# Nanobody substitutions against heat shock protein 15

The target is heat shock protein 15 from an unclassified gammaproteobacterium, possibly a single domain of it. The binder is a 114-residue nanobody.

Target sequence: MDVRLDKWLWAARFYRTRQKAISAIKGGQVQVNGQRCKPSRALSVEDRIDLSIEKYPKTVLVRQLSIQRRSAQLAQNLFEETQESIKAREIMEREKTTKKDSYRQEARPTKKQRRQIVRFKDHNLI

Starting nanobody: DVQLQESGGGLVQAGGSLRLSCAASGSLFSMERAGWWRQAPGKEREFVARILDGTDISLADSVKGRFTISIDSAENTLALQMNRLKPEDTAVYYCFARSDSQYWGQGTQVTVSS

In silico complex, binder last:
């Protein structure tokens, strides 16, 4: 039997329930190999899955085809997050902290320029 | 279309070494990622090693310290050096490469006797 996307996302613990996984897929928050798909989409190893979880982007590669929801530690074996995805999230978190500190230290660009920076963040966070 | 052909499999005793090679019809350096998966009898395919963007190497925990993955740009081949082989490494080893599409080789058998 094929491993369904919705069950796999639940088994990998990206969503607390299968129904939330189904809703996220139908809502366009999940792409497989760059395309939207049905919850029943059959997965293959090395499929690329792009996720928007709480508006944070995450990209993972399928390592194991399982529909059993195990502990969080074991669930990490089902996928590998790409280094690009990890670095992008780390940059976003560092930019929040750095902009907080830099805002006070830079004492500079006008509020207009900061709105441009904030719009930049809205593309990645909001 | 990229065609992949594995070679270098065979029978080896535990503790031994093998070097797998994967010849590609297209440039491996232009691929987003390339690597190796394996399938033991009665089991699902299992990740072994991958090079992403030509520089980021990932290895399965079960092979770290024993296996090395590389691309030879002059020969346009992907290699897997397998040292200190164990019986549980027995499997058919598949080469893969991906850019827009994902390509798989036909596999090469590695058998490690105890």
């Amino acid at each position: 039997m094929d491993v369904r996307l919705d069950k796999w996302l639940w088994a990998a613990r990206f969503y607390r329930t299968r129904q939330k996984a189904i809703s996220a897929i139908k809502g366009g928050q999940v792409q497989v190999n760059g395309q939207r798909c049905k919850p029943s989409r059959a997965l293959s190893v090395e499929d690329r899955i792009d996720l928007s979880i709480e508006k944070y982007p995450k990209t993972v590669l399928v390592r194991q085809l399982s529909i059993q929801r195990r502990s969080a530690q074991l669930a990490q074996n089902l996928f590998e997050e790409t280094q690009e995805s990890i670095k992008a999230r780390e940059i976003m978190e560092r930019e929040k902290t750095t902009k907080k500190d830099s805002y006070r230290q830079e004492a500079r660009p006008t509020k207009k320029q900061r709105r441009q920076i904030v719009r930049f963040k809205d593309h990645n966070l909001i | 279309d990229v065609q992949l052909q594995e070679s270098g499999g065979g029978l080896v005793q535990a503790g031994g070494s093998l070097r797998l090679s994967c010849a590609a019809s297209g440039s491996l350096f232009s691929m987003e990622r390339a690597g190796w998966w394996r399938q033991a009898p009665g089991k699902e395919r299992e990740f072994v090693a991958r090079i992403l963007d030509g520089t980021d190497i990932s290895l399965a925990d079960s092979v770290k310290g024993r296996f090395t993955i590389s691309i030879d740009s002059a020969e346009n081949t992907l290699a897997l050096q397998m040292n200190r082989l164990k019986p549980e490494d027995t499997a058919v080893y598949y080469c893969f490469a991906r850019s827009d599409s994902q390509y798989w080789g036909q596999g090469t058998q590695v058998t490690v006797s105890s």

Residues are numbered sequentially along each chain, not by an antibody scheme. The target site spans strand residues Glu46, Asp47, Arg48, Leu61, Val62 and Glu80, loop residues Asn33, Gln35, Val45, Arg63 and Thr82, and helical Gln83 and Glu84.

All structures and binding outcomes here come from computation, not experiment. Each mutant is compared with its parent, the best design so far.

## 1. L52F and D100R

With L52F in CDR2 and D100R in CDR3, the mutant ranks better than the starting nanobody. Leu52 has no stable target contact, whereas the larger Phe52 grazes the target's Thr82 and Glu84. Position 100 has no steady contact before or after, so the contacts explain little. Both substitutions are carried forward.

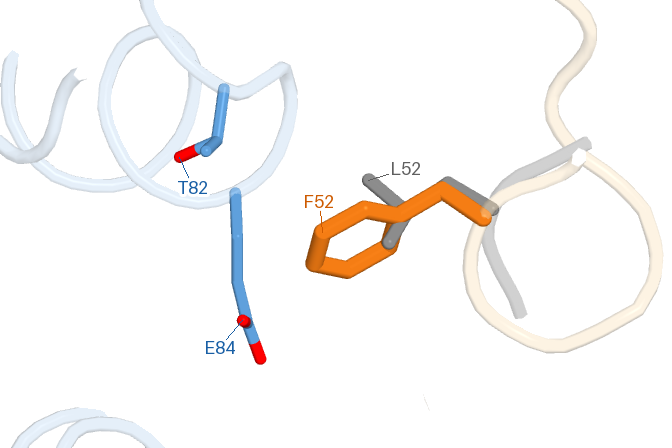
L52F beside target Thr82 and Glu84, with the old side chain gray, the new one orange and target residues blue. Only one of the repeated predictions is pictured each time, with dashes for its possible hydrogen bonds; the text goes by what most predictions agree on, which may be fewer bonds.

## 2. R33L, R50K and F52Q

Combining R33L, R50K and F52Q ranks far worse, with no reliable pose. In the parent, CDR1's Arg33 forms a salt bridge and a backbone hydrogen bond with target Glu46, while CDR2's Arg50 pairs with target Glu46 and Glu80. Leucine has no charge and lysine lacks arginine's broad hydrogen-bonding head, so either loss could matter. Phe52's contact is only light.

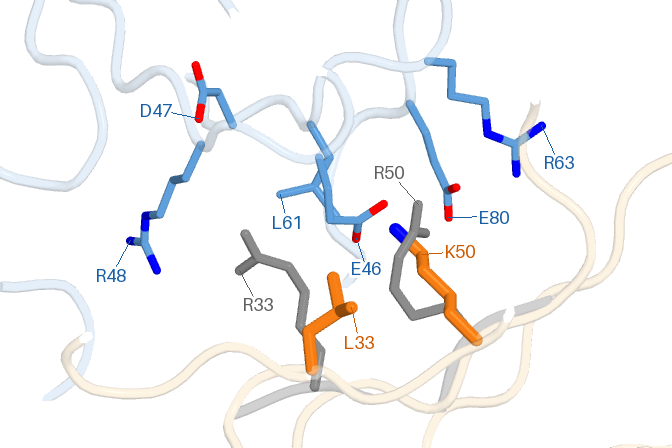
R50K and R33L with target Glu46, Leu61, Arg63 and Glu80.

## 3. E32I, R50K and D56E

The mutant carrying E32I, R50K and D56E is predicted to bind far more weakly, and its placement is uncertain. Isoleucine cannot keep Glu32's salt bridge to target Arg48, and Arg50 is again replaced. Asp56 only brushes target Gln83 in the parent, so the lost charge pairs are the likelier cause.

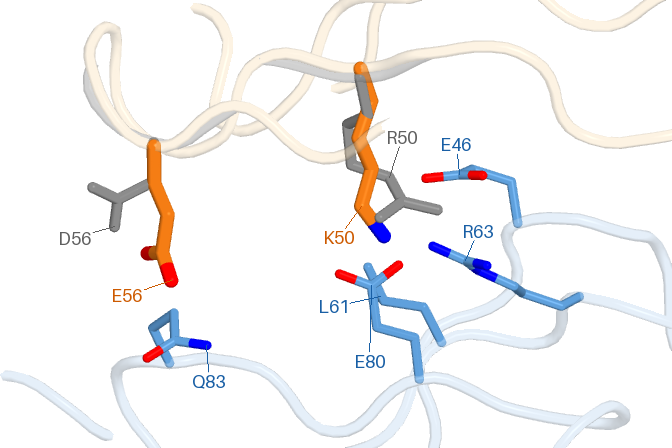
R50K and D56E with target Glu46, Glu80 and Gln83.

## 4. R50K and D56L

R50K with D56L also ranks far worse and has no dependable pose. Since Asp56 contributes little contact, suspicion falls on the shorter lysine, which may not span target Glu46 and Glu80 as Arg50 does. An effect of Leu56 cannot be excluded.

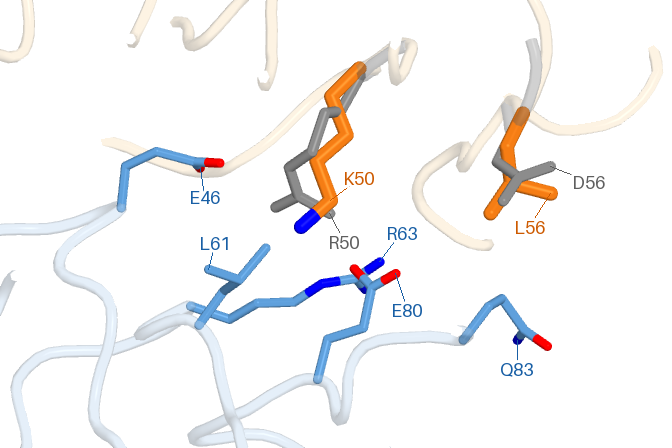
R50K and D56L near target Glu46, Glu80 and Gln83.

## 5. R33M, L59I and F96W

Predicted binding is far weaker with R33M, L59I and F96W, and the complex cannot be modelled confidently. Methionine gives up Arg33's salt bridge to target Glu46, and tryptophan enlarges CDR3's Phe96, which rests against that same glutamate. Leu59 has no stable contact to lose.

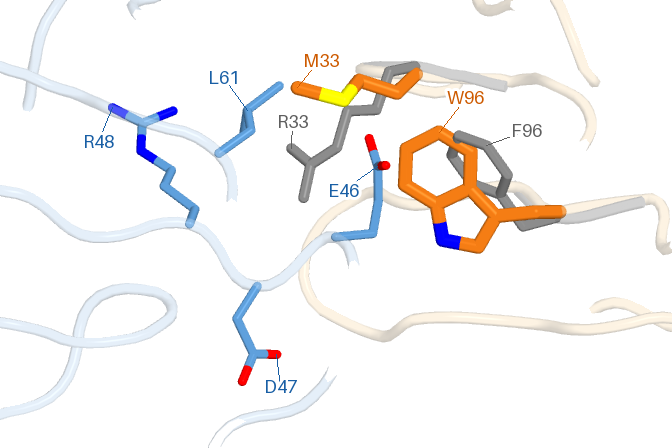
R33M and F96W around target Glu46, Asp47, Arg48 and Leu61.

## 6. D56L and F96W

Together, D56L and F96W rank far worse, without a trustworthy pose. The larger indole may not fit where Phe96 lies against target Glu46. Leu56 also puts a hydrophobic group near polar target Gln83, so the cause is not isolated.

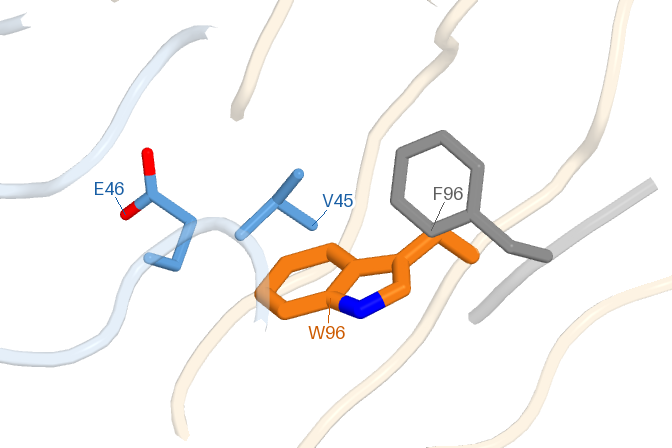
F96W beside target Val45 and Glu46.

## 7. S58Y and R98N

S58Y with R98N is expected to bind far more weakly, and no convincing pose emerges. The parent's small Ser58, in CDR2, hydrogen-bonds to target Arg63 and Glu80, where a tyrosine ring may be too bulky. Shortening CDR3's Arg98 could also cost its contact with target Asn33.

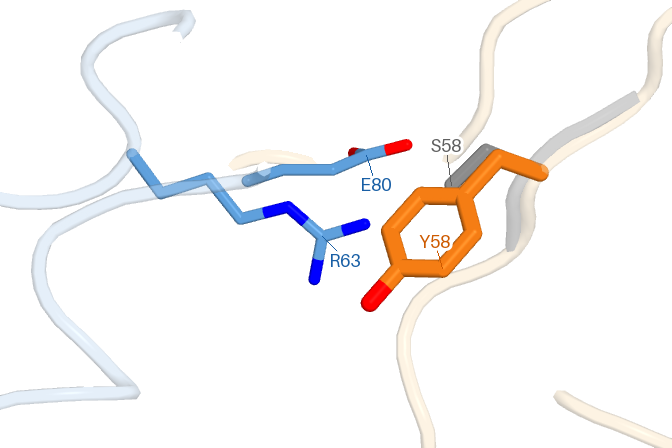
S58Y beside target Arg63 and Glu80.

## 8. S58D and R98F

The mutant with S58D and R98F ranks level with the parent. Asp58 trades serine's hydrogen bonds for a salt bridge to target Arg63, but sits near the like-charged target Glu80, so the effects may cancel. Phe98 keeps contact with target Asn33 and adds Arg48. The parent is retained.

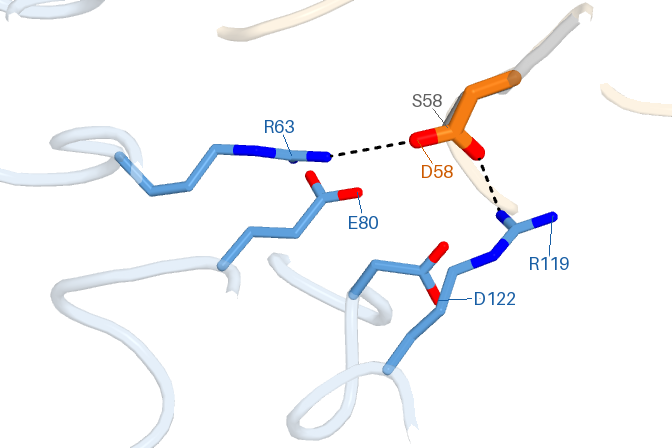
S58D with target Arg63, Glu80, Arg119 and Asp122.

## 9. R50H and F52N

R50H and F52N give a far worse ranking and an unreliable pose. Histidine is short and mostly neutral, a poor replacement for Arg50's salt bridges to target Glu46 and Glu80. Asn52 also removes the ring near target Thr82.

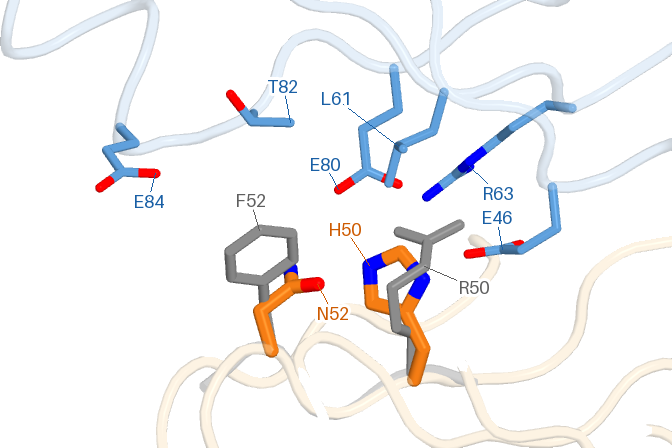
R50H and F52N with target Glu46, Glu80, Thr82 and Glu84.

## 10. D56K and Q102G

With D56K and Q102G, the nanobody is predicted to bind more weakly. Lys56 gains a salt bridge to target Glu84 but approaches the positive target Lys87. In CDR3, glycine loses Gln102's hydrogen bond to the target's Val45 backbone and its contact with Glu46. Either change could outweigh the new charge pair.

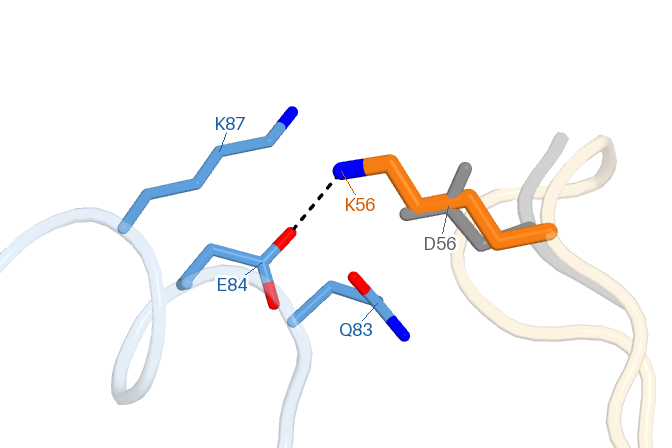
D56K with target Gln83, Glu84 and Lys87.

## 11. R33Y and Q102K

R33Y plus Q102K ranks far worse, leaving the binding mode uncertain. Tyrosine cannot reproduce Arg33's salt bridge to target Glu46, and its rigid ring may crowd the site. Lysine may also disturb Gln102's hydrogen bond to the target's Val45 backbone.

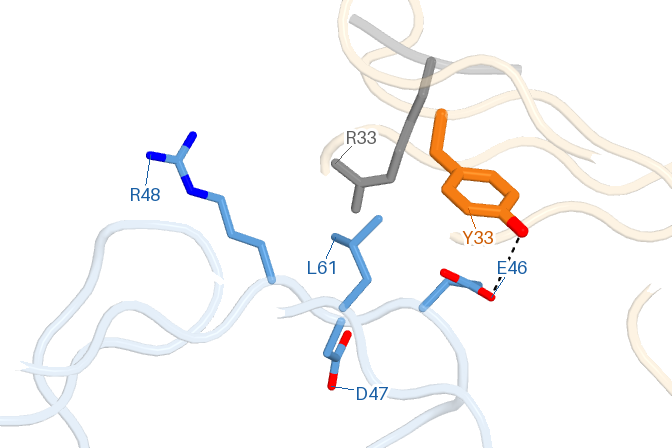
R33Y near target Glu46, Asp47, Arg48 and Leu61.

## 12. E32D, S58T and Q102A

The combination of E32D, S58T and Q102A ranks worse. Asp32, one carbon shorter than glutamate, no longer pairs with target Arg48. Thr58 only skims target Arg63 and Glu80, and Ala102 loses glutamine's contacts. A new salt bridge from binder Arg98 to target Asp47 apparently fails to compensate.

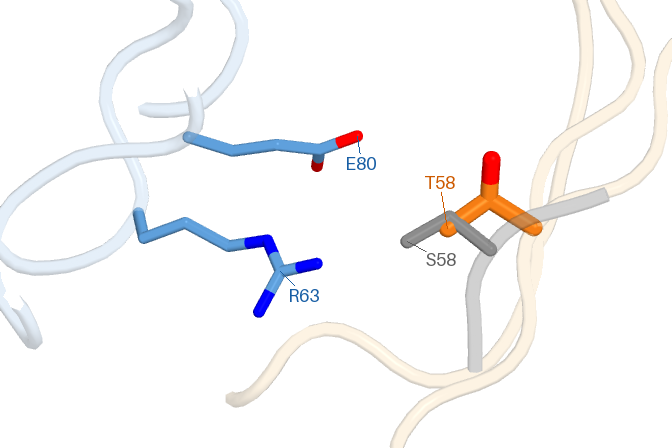
S58T between target Arg63 and Glu80.

## 13. R33S, R98K and Q102G

With R33S, R98K and Q102G, predicted binding is tighter. Ser33 hydrogen-bonds to target Glu46 in place of arginine's salt bridge, Lys98 moves from target Asn33 to Glu46, and Gly102 has no lasting contact.

The pose shifts: framework Trp37 and Glu44 gain hydrogen bonds to the target's Arg63 backbone and Ser66, respectively. Binder Glu32 and Arg50 lose their salt bridges to target Arg48 and Glu46. Smaller side chains may let the nanobody settle differently, though no single substitution can be credited. This mutant becomes the parent.

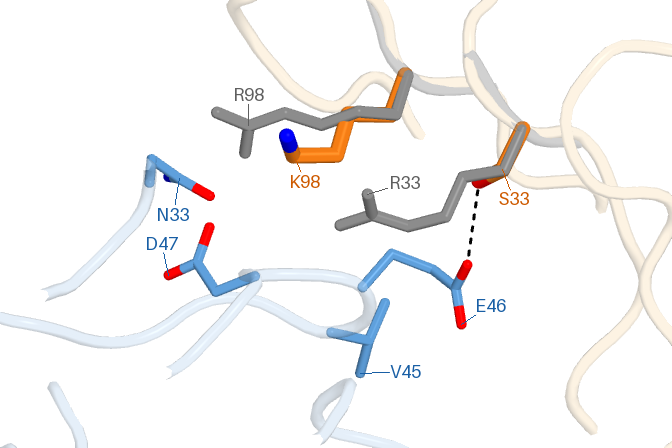
R33S and R98K with target Asn33, Val45, Glu46 and Asp47.

## 14. T55G and S58T

T55G and S58T leave the ranking essentially unchanged. Position 55 stays out of steady contact, and Thr58 rests on target Glu80 without serine's hydrogen bonds. Binder Arg50 regains its salt bridge to target Glu46 and Phe52 meets target Leu61, perhaps balancing that loss. Neither substitution is kept.

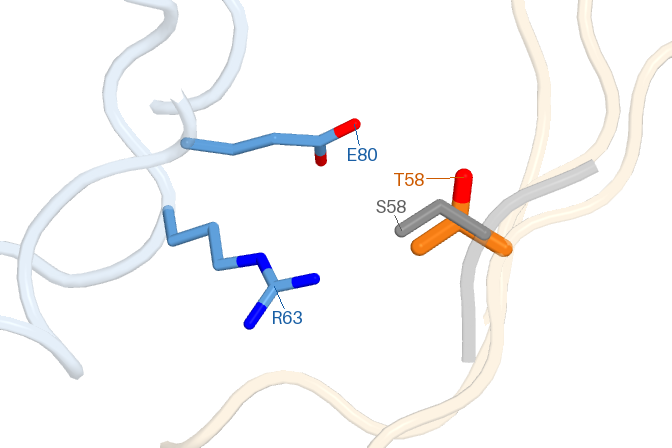
S58T next to target Arg63 and Glu80.

## 15. D56N and K98H

Introducing D56N and K98H weakens predicted binding. Asn56 gains contact with target Gln83, and His98 lies against target Glu46 as lysine does, but with little positive charge. The pose moves, restoring binder Glu32's salt bridge while losing the hydrogen bonds from Ser33 to target Glu46 and from Glu44 to target Ser66. These losses may dominate.

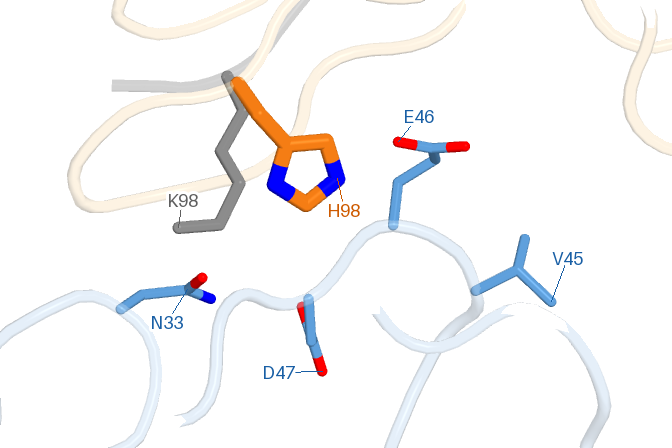
K98H with target Asn33, Val45, Glu46 and Asp47.

## 16. S33R and D56T

The S33R and D56T mutant ranks far worse and cannot be placed with confidence. Arginine replaces the serine that hydrogen-bonds to target Glu46, while Asp56 has no stable contact in this parent. Earlier parents accommodate Arg33, so its fit may depend on the surrounding residues, or Thr56 may be responsible.

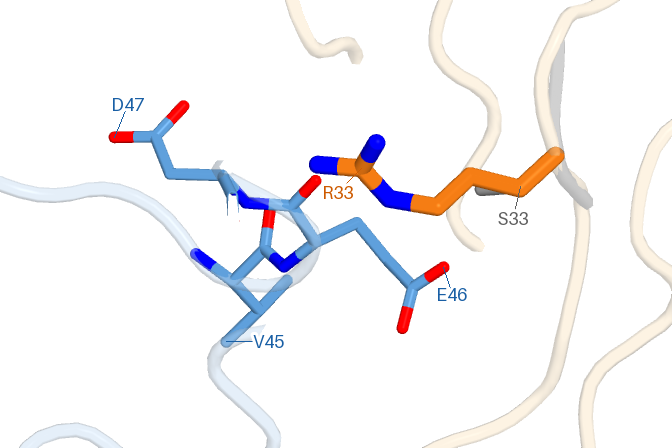
S33R beside target Val45, Glu46 and Asp47.

## 17. R50K, D56S and F96A

R50K, D56S and F96A together are predicted to bind far more weakly, with no credible pose. Alanine removes the Phe96 ring that covers target Val45 and Glu46, and lysine alters Arg50's salt bridge to target Glu80. Both are likelier causes than the change at Asp56, which lacks steady contact.

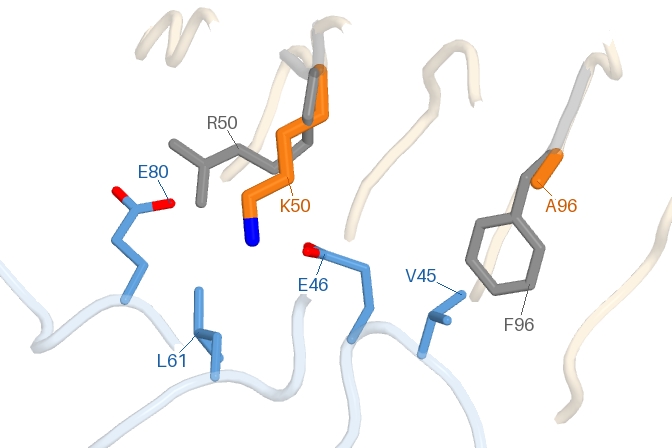
R50K and F96A with target Val45, Glu46, Leu61 and Glu80.

## 18. D56E and K98R

The mutant with D56E and K98R ranks better. The longer Glu56 reaches target Thr82 and Gln83 and hydrogen-bonds to the backbone of helical Gln83 and Glu84, where amide groups can suit a carboxylate. Arg98 goes beyond lysine's simple packing, hydrogen-bonding to target Asn33 and the Glu46 backbone.

The pose shifts, recovering binder Glu32's salt bridge to target Arg48 but losing Ser33's and Glu44's hydrogen bonds. Both substitutions plausibly help, and both are carried forward. D56E also appears in mutant 3, suggesting that its partners or background drive that result.

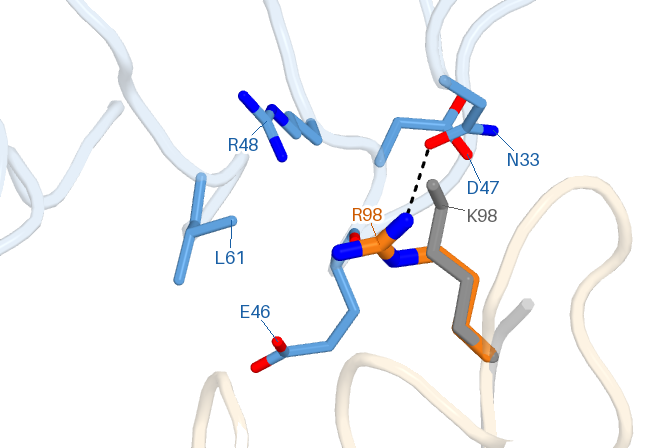
K98R with target Asn33, Glu46, Asp47 and Arg48.

## 19. E32A, R50V and F96I

With E32A, R50V and F96I, the ranking is far worse and the pose is unresolved. Alanine and valine cannot form the parent's salt bridges, from Glu32 to target Arg48 and from Arg50 to target Glu46 and Glu80. Isoleucine also replaces the flat ring against target Glu46.

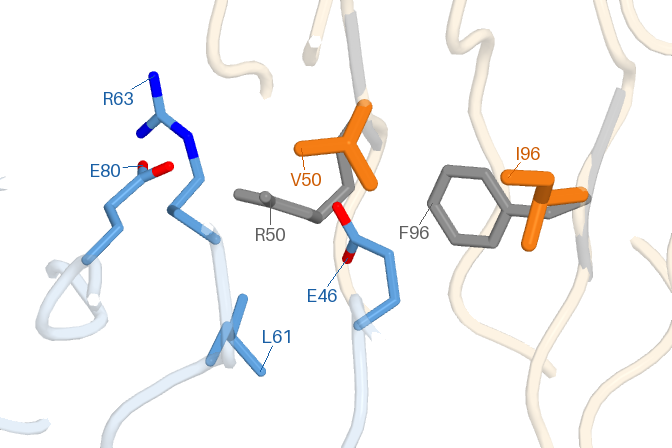
R50V and F96I with target Glu46, Leu61, Arg63 and Glu80.

## Final design

Mutant 18 is the best overall, ranking far better than the start with a confidently predicted interface. It carries R33S, L52F, D56E, D100R and Q102G, with position 98 back to arginine. Here Phe52 rests on target Leu61 and Thr82, and Arg100 on target Gln35.

Final sequence: DVQLQESGGGLVQAGGSLRLSCAASGSLFSMESAGWWRQAPGKEREFVARIFDGTEISLADSVKGRFTISIDSAENTLALQMNRLKPEDTAVYYCFARSRSGYWGQGTQVTVSS

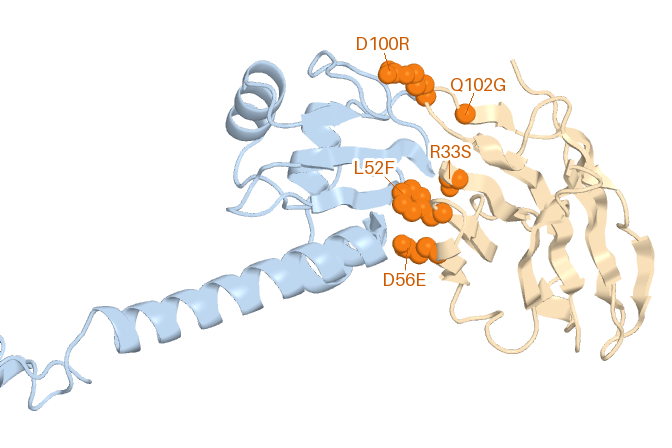
The final complex, with the target pale blue, the binder pale orange and side chains that differ from the start as orange spheres.

## What the target wants

The predictions favor a binder built around the target's Glu46 and Glu80. Binder Arg50 pairs with both, and Phe96 lies against Glu46. Every mutant replacing either binder residue ranks far worse, although each carries other substitutions too. Framework Trp37, Phe47 and Trp104, never varied, cover the target's Val45, Glu46 and Arg63 between them.

Around this core, the models favor glutamate at binder position 32 to reach target Arg48, glutamate at 56 for the helix backbone, and arginine at 98 for target Asn33 and the Glu46 backbone. Phenylalanine suits position 52, and a small polar residue suits 58. Serine at 33 and glycine at 102 are favored in combination.

The predictions argue against replacing Arg50, even with lysine, resizing Phe96, or placing large hydrophobic side chains at binder positions 33 and 58.